Q: What surface of the target does the binder cover?

A: A largely helical, charged face of a Ner winged helix-turn-helix DNA-binding domain-containing protein from Desulfuromonas. The binder is an antibody Fv. Every structure and effect on binding here comes from a prediction model, not from measurement.

Q: Each variant modifies the template, meaning the best design so far, and these are the starting sequences.

Target: MAEQEVTPQTPLEIKIALMRKNCLQADIARTCEVSRSHVNRVIQGNVVSDRVQRQIASEIGYPVEEVFPDRYPASGPGPRVQPVEHRAAS

Antibody: VH: EVQLVESGGSVVQPGRALRLSCAASGIILSDDNSYWVRQAPGKGLEWLGVIKPKTGSTYYADSVKGRFTISRDNSKNTLYLQMNSLRIEDTAVYYCAKVILKSPFSNKLDGVWGQGTTVTVSS VL: QSVLTQPRSVSGSPGQSVTISCTGTSSKPVDWDAVSWYQQHPGKAPKFMIYDVSERASGVPDRFSGSKSGNTASLIISGLQAEDEADYYCSSFPDDNHRVFGGGTQLTVL

How are residues named?

A: Numbering is sequential along each chain. Antibody residues are marked heavy or light; unmarked ones are the target's.

Q: Does a variant with heavy aspartate 32 to glutamine, heavy leucine 101 to tryptophan and light phenylalanine 93 to glutamine gain or lose affinity?

A: It loses a great deal of predicted affinity, and no reliable pose emerges. In the template, heavy Asp32 salt-bridges Arg30, heavy Leu101 grazes Ala26 and Arg30, and light Phe93 rests against Glu33 and Arg51. No single mutation can be blamed.

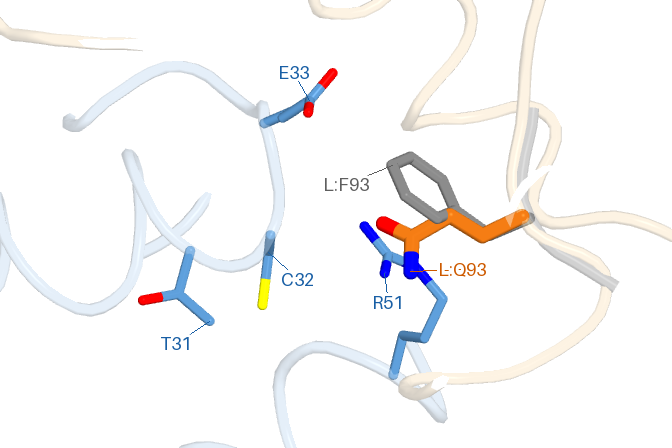
Light phenylalanine 93 to glutamine, overlaid on the template's pose near Glu33 and Arg51, with the old side chain gray, the new orange and target residues blue. These views use one predicted model apiece and draw its polar contacts as dashes; the text counts only contacts that most of the models share.

Q: How would the antibody fare with light phenylalanine 93 to glutamate alone?

A: Far worse, by prediction, again without a credible pose. Replacing this CDR-L3 ring with an acid probably sets like charges together at Glu33.

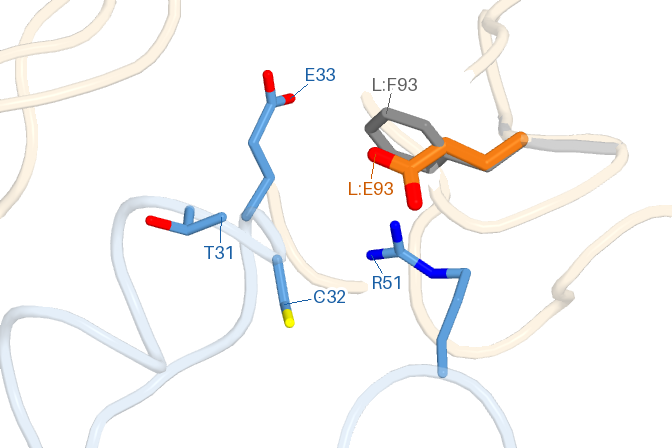
Light phenylalanine 93 to glutamate, overlaid on the template's pose near Glu33 and Arg51.

Q: Is light phenylalanine 93 to methionine an upgrade or a downgrade?

A: A predicted downgrade. Methionine keeps Arg51 but lets go of Glu33, and the pose shifts, costing light Asp52 a hydrogen bond to Ser35. Touching Arg51 alone seems insufficient here.

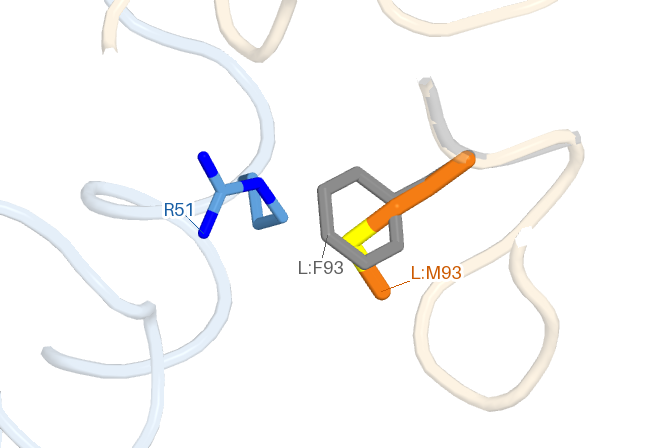
Light phenylalanine 93 to methionine beside Arg51, with the old binder overlaid on the new pose.

Q: Do heavy aspartate 32 to serine and light aspartate 52 to valine give the target a stronger partner?

A: No, a weaker one in the model. Serine still touches Arg30 but cannot form the salt bridge. Valine, in CDR-L2, lies against Val34 and His38 without aspartate's hydrogen bonds to Ser35 and His38, and the pose moves. Either polar loss could matter.

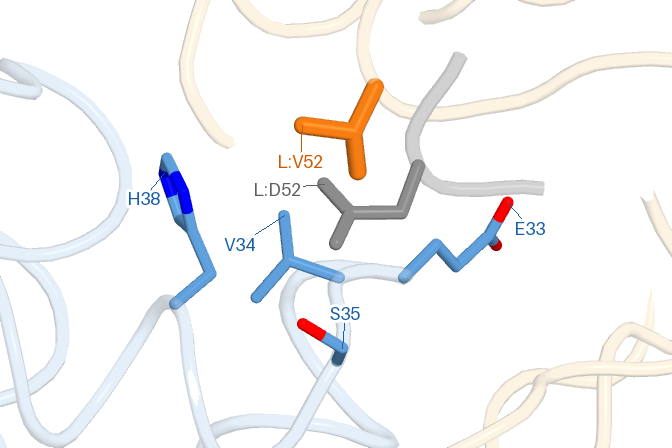
Light aspartate 52 to valine beside Val34, Ser35 and His38.

Q: Would light alanine 34 to tyrosine with light phenylalanine 93 to alanine improve our hit?

A: No, a large predicted setback, with no dependable pose. Light Ala34 only brushes Cys32, Val34 and Arg51. Tyrosine may crowd that spot, or removing the ring at light 93 may leave a gap.

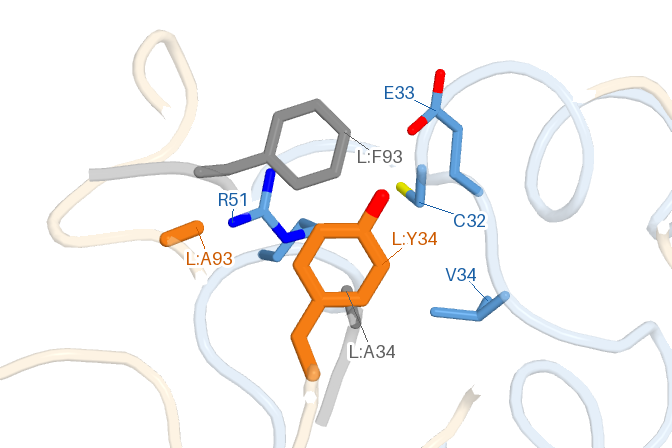
Light alanine 34 to tyrosine and light phenylalanine 93 to alanine near Cys32, Glu33, Val34 and Arg51.

Q: What happens to affinity with heavy valine 99 to phenylalanine and heavy leucine 109 to isoleucine?

A: It is predicted to rise, making this the template. In CDR-H3, heavy 99 stays against Glu33, while heavy 109 moves from Arg30 and Glu33 to Val34 and Ser35. The shifted pose lets heavy Asn33 hydrogen-bond to Glu33 and heavy Lys54 pair with Asp27, which may outweigh light Asp52 losing His38.

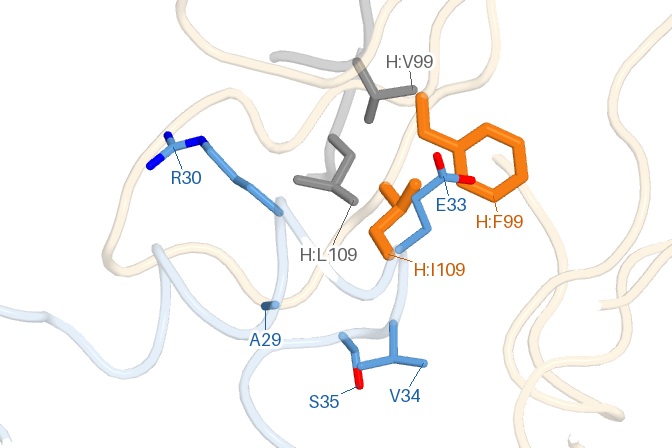
Heavy valine 99 to phenylalanine and heavy leucine 109 to isoleucine near Arg30, Glu33, Val34 and Ser35.

Q: Would light aspartate 96 to leucine be better or worse?

A: Better, the model says, and it carries forward. This CDR-L3 position trades a salt bridge with Arg54 for packing against Arg51 and Gln55, whose long side chains plausibly offer a nonpolar resting place. Heavy Lys52 also gains a hydrogen bond to the Thr31 backbone.

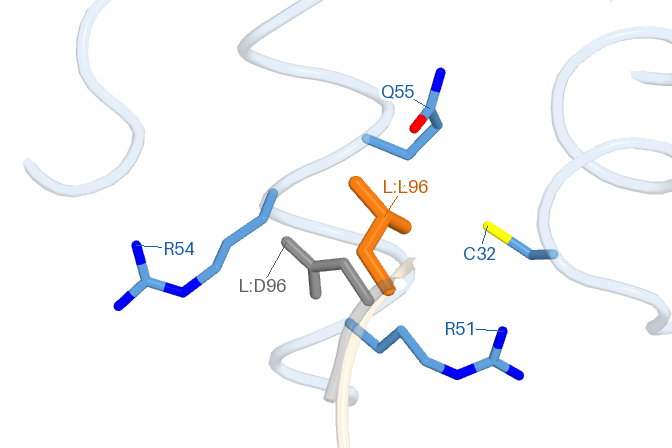
Light aspartate 96 to leucine beside Arg51, Arg54 and Gln55.

Q: Is heavy aspartate 32 to glycine with heavy isoleucine 109 to lysine an upgrade or a downgrade?

A: A steep predicted downgrade. Glycine gives up the Arg30 salt bridge. Lysine keeps Val34 and bonds to the Glu33 backbone but leaves Ser35, while heavy Lys52 and heavy Leu101 lose hydrogen bonds. The grip around Arg30 and Thr31 apparently loosens.

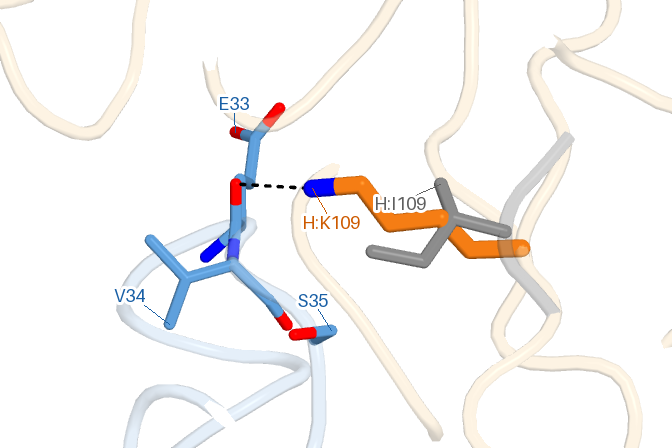
Heavy isoleucine 109 to lysine beside Glu33, Val34 and Ser35.

Q: Do heavy aspartate 32 to serine, heavy serine 103 to glutamate and light aspartate 52 to asparagine make a stronger partner?

A: No, a much weaker one is expected. Asparagine preserves the Ser35 hydrogen bonds, but the pose shifts and both heavy positions lose touch with Arg30. The missing salt bridge is a suspect, though not isolated.

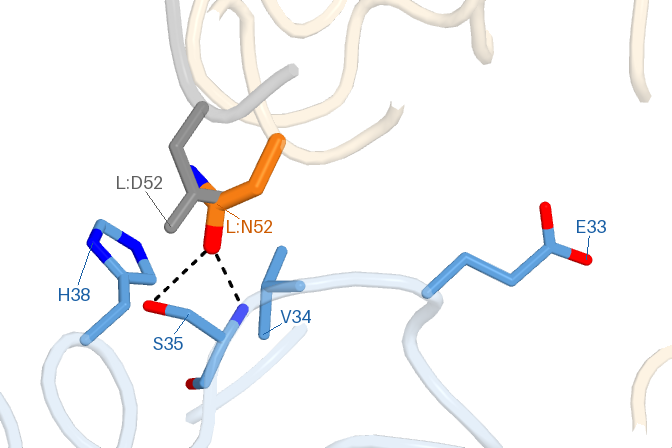
Light aspartate 52 to asparagine beside Val34, Ser35 and His38.

Q: Would heavy asparagine 33 to isoleucine with light arginine 99 to asparagine be an improvement?

A: No, a major computed setback. Isoleucine still touches Glu33 but cannot reproduce this CDR-H1 residue's hydrogen bonds to it and the Thr31 backbone. Light 99 loses its salt bridge to Glu33, so that acid is probably left short of polar partners.

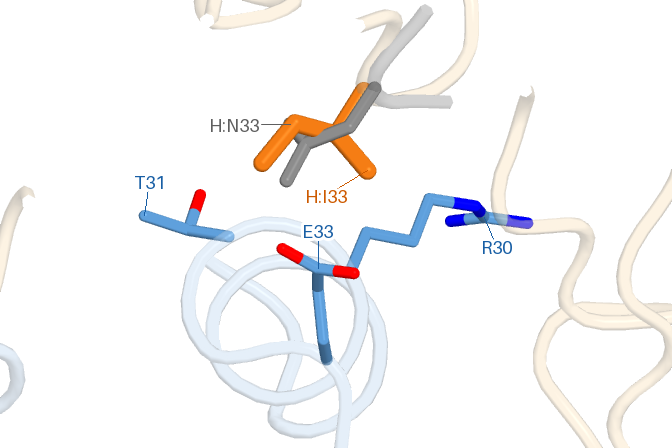
Heavy asparagine 33 to isoleucine beside Thr31 and Glu33.

Q: Is affinity gained or lost with heavy proline 53 to tyrosine, heavy asparagine 107 to aspartate and heavy lysine 108 to glutamate?

A: Gained, by prediction, so this becomes the template. Where proline made no lasting contact, tyrosine reaches from CDR-H2 to lie on Asp27 and Arg30 and hydrogen-bond to Asp27. Heavy 107 keeps its Ser37 hydrogen bonds and adds packing. Heavy 108 has no steady contact either way, though added negative charge may suit this arginine-rich face.

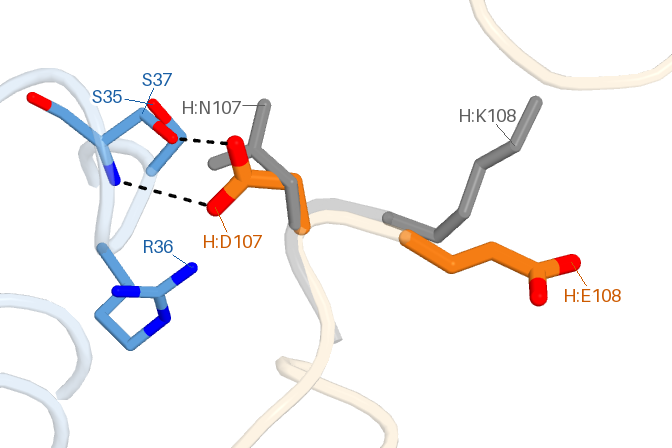
Heavy asparagine 107 to aspartate and heavy lysine 108 to glutamate near Ser35, Arg36 and Ser37.

Q: Would heavy tyrosine 35 to aspartate with heavy tyrosine 53 to asparagine bind better or worse?

A: Neither, in the model, and the template stays. Heavy 35 goes from skimming Glu33 to placing a like charge near it, while heavy 53 exchanges Asp27 and Arg30 for a hydrogen bond to Thr31. The contacts don't explain why this costs so little.

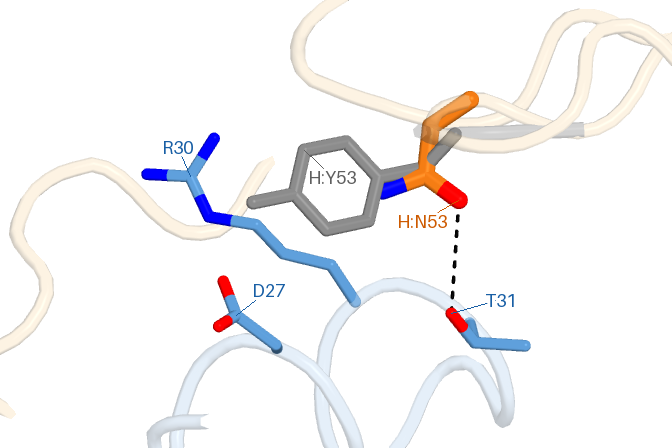
Heavy tyrosine 53 to asparagine near Asp27, Arg30 and Thr31.

Q: Is heavy phenylalanine 99 to isoleucine with light phenylalanine 93 to asparagine an upgrade or a downgrade?

A: A predicted upgrade, and the new template. Asparagine keeps Arg51 and hydrogen-bonds to Glu33, which the ring could only lean on. Isoleucine retains Glu33 and leaves Val34 to heavy Ile109, while light Asp31 trades its Arg51 salt bridge for packing on Val48 and Ser49. A short, neutral donor may suit light 93, but the mutations share the credit.

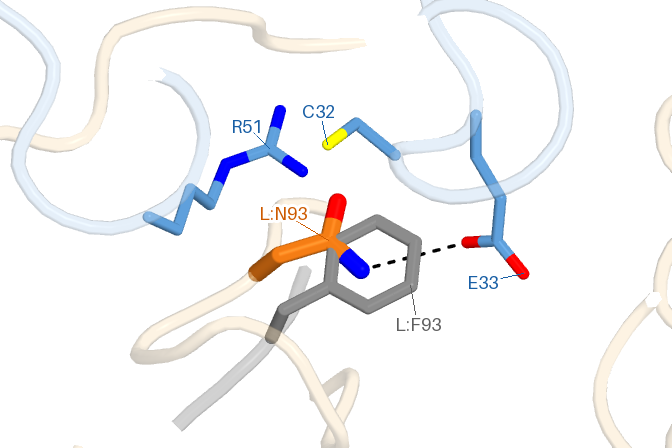
Light phenylalanine 93 to asparagine beside Glu33 and Arg51.

Q: Do heavy asparagine 33 to tryptophan and heavy tyrosine 53 to serine give a stronger partner?

A: No, a far weaker one by prediction, with no trustworthy pose. Heavy 53 has already tolerated a smaller residue, so the likelier culprit is bulky tryptophan where asparagine bonded to Thr31 and Glu33.

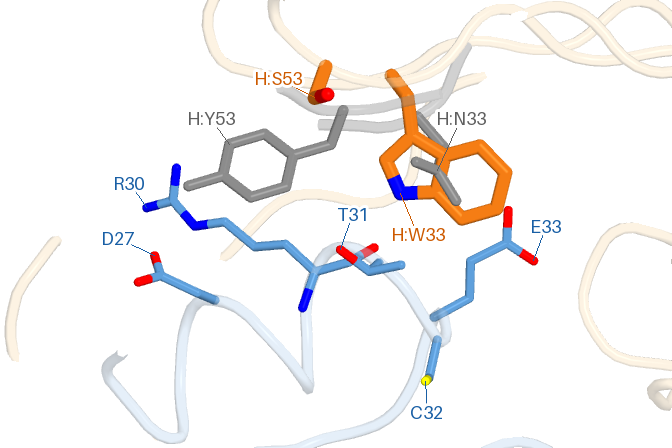
Heavy asparagine 33 to tryptophan and heavy tyrosine 53 to serine, overlaid on the template's pose near Asp27, Arg30, Thr31 and Glu33.

Q: Would heavy proline 104 to valine improve our hit?

A: No, it is a lateral change in the model and is not kept. Proline's backbone hydrogen bond to Arg36 gives way to glancing contacts with Ala26, Arg30 and Arg36, suggesting that bond is dispensable.

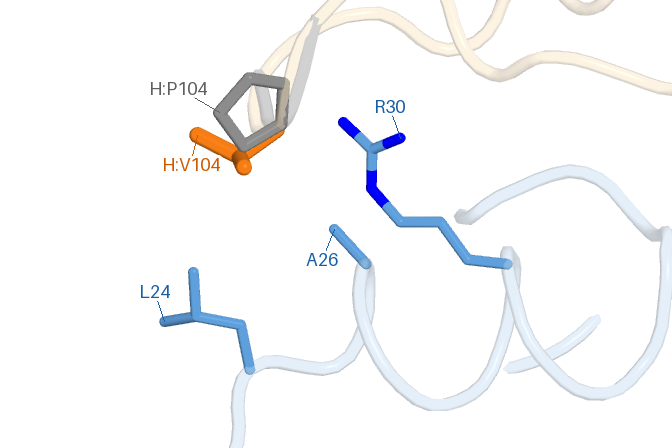
Heavy proline 104 to valine near Leu24, Ala26 and Arg30.

Q: How does affinity fare with light asparagine 93 to leucine and light leucine 96 to aspartate?

A: It is predicted to fall. Light 93 keeps Arg51 but loses the Glu33 hydrogen bond, and light 96 swaps Gln55 packing for an Arg51 salt bridge. Heavy Asp107 also trades backbone hydrogen bonds for an Arg36 salt bridge. The new charge pairs apparently fail to compensate.

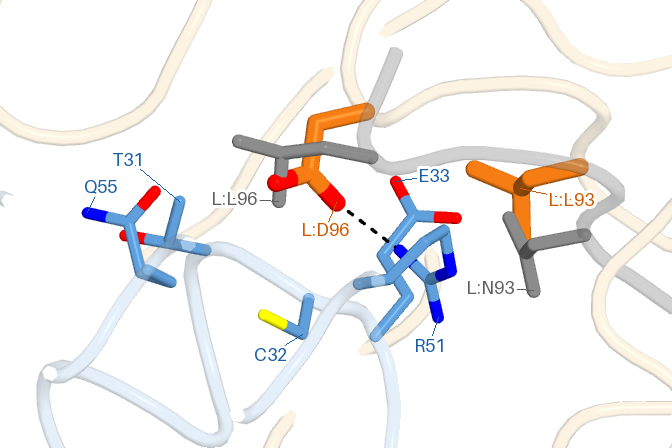
Light asparagine 93 to leucine and light leucine 96 to aspartate near Glu33, Arg51 and Gln55.

Q: Would heavy tyrosine 53 to histidine with light aspartate 33 to glutamate be better or worse?

A: Neither, by prediction, so the template stands. Histidine keeps Arg30 and bonds to Thr31 instead of Asp27. Glutamate, in CDR-L1, lies on Val47 and Ser49, dropping the hydrogen bonds to His38 and Ser49 and the Arg51 salt bridge. Light Asp31 takes over the Ser49 and Arg51 links, perhaps balancing the loss.

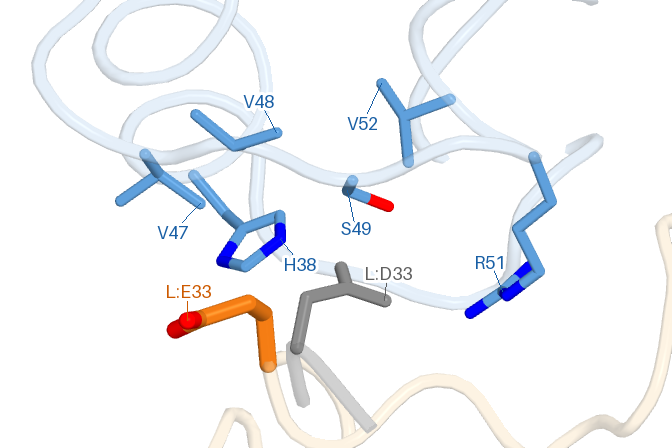
Light aspartate 33 to glutamate near His38, Val47, Ser49 and Arg51.

Q: Which design is best overall?

A: The current template, predicted to bind far better than the start, with a confidently modelled interface. It carries heavy Tyr53, Ile99, Asp107, Glu108 and Ile109, plus light Asn93 and Leu96.

Final sequence: VH: EVQLVESGGSVVQPGRALRLSCAASGIILSDDNSYWVRQAPGKGLEWLGVIKYKTGSTYYADSVKGRFTISRDNSKNTLYLQMNSLRIEDTAVYYCAKIILKSPFSDEIDGVWGQGTTVTVSS VL: QSVLTQPRSVSGSPGQSVTISCTGTSSKPVDWDAVSWYQQHPGKAPKFMIYDVSERASGVPDRFSGSKSGNTASLIISGLQAEDEADYYCSSNPDLNHRVFGGGTQLTVL

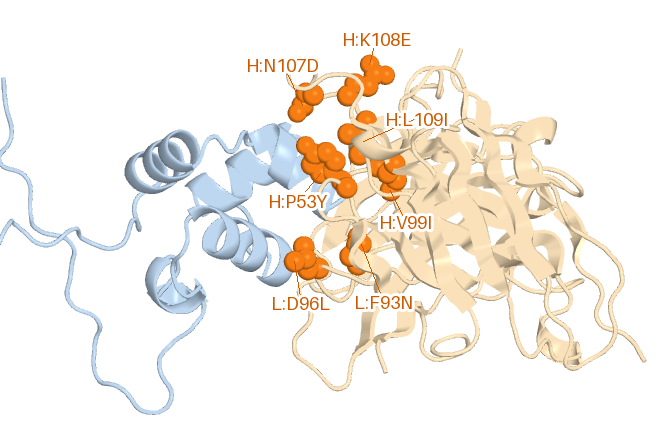
The final complex, with the target pale blue, the binder pale orange and side chains that differ from the start as orange spheres.

Q: What does this target want from a binder?

A: The predictions favor surrounding Glu33 with polar partners: asparagines at heavy 33 and light 93, and arginine at light 99. They favor hydrophobic side chains at heavy 99 and 109, against Glu33 and Val34, and leucine over aspartate at light 96, by Gln55. Aspartates at light 52, heavy 107 and light 33 supply hydrogen bonds to Ser35, Ser37 and Ser49. Heavy 53 and 104 appear more forgiving.

They disfavor glutamate or methionine at light 93. Every variant replacing heavy Asp32, heavy Asn33 or light Asp52 also fares worse, though always alongside other mutations, so those are best kept. Above all, they warn against stripping Glu33 of its partners.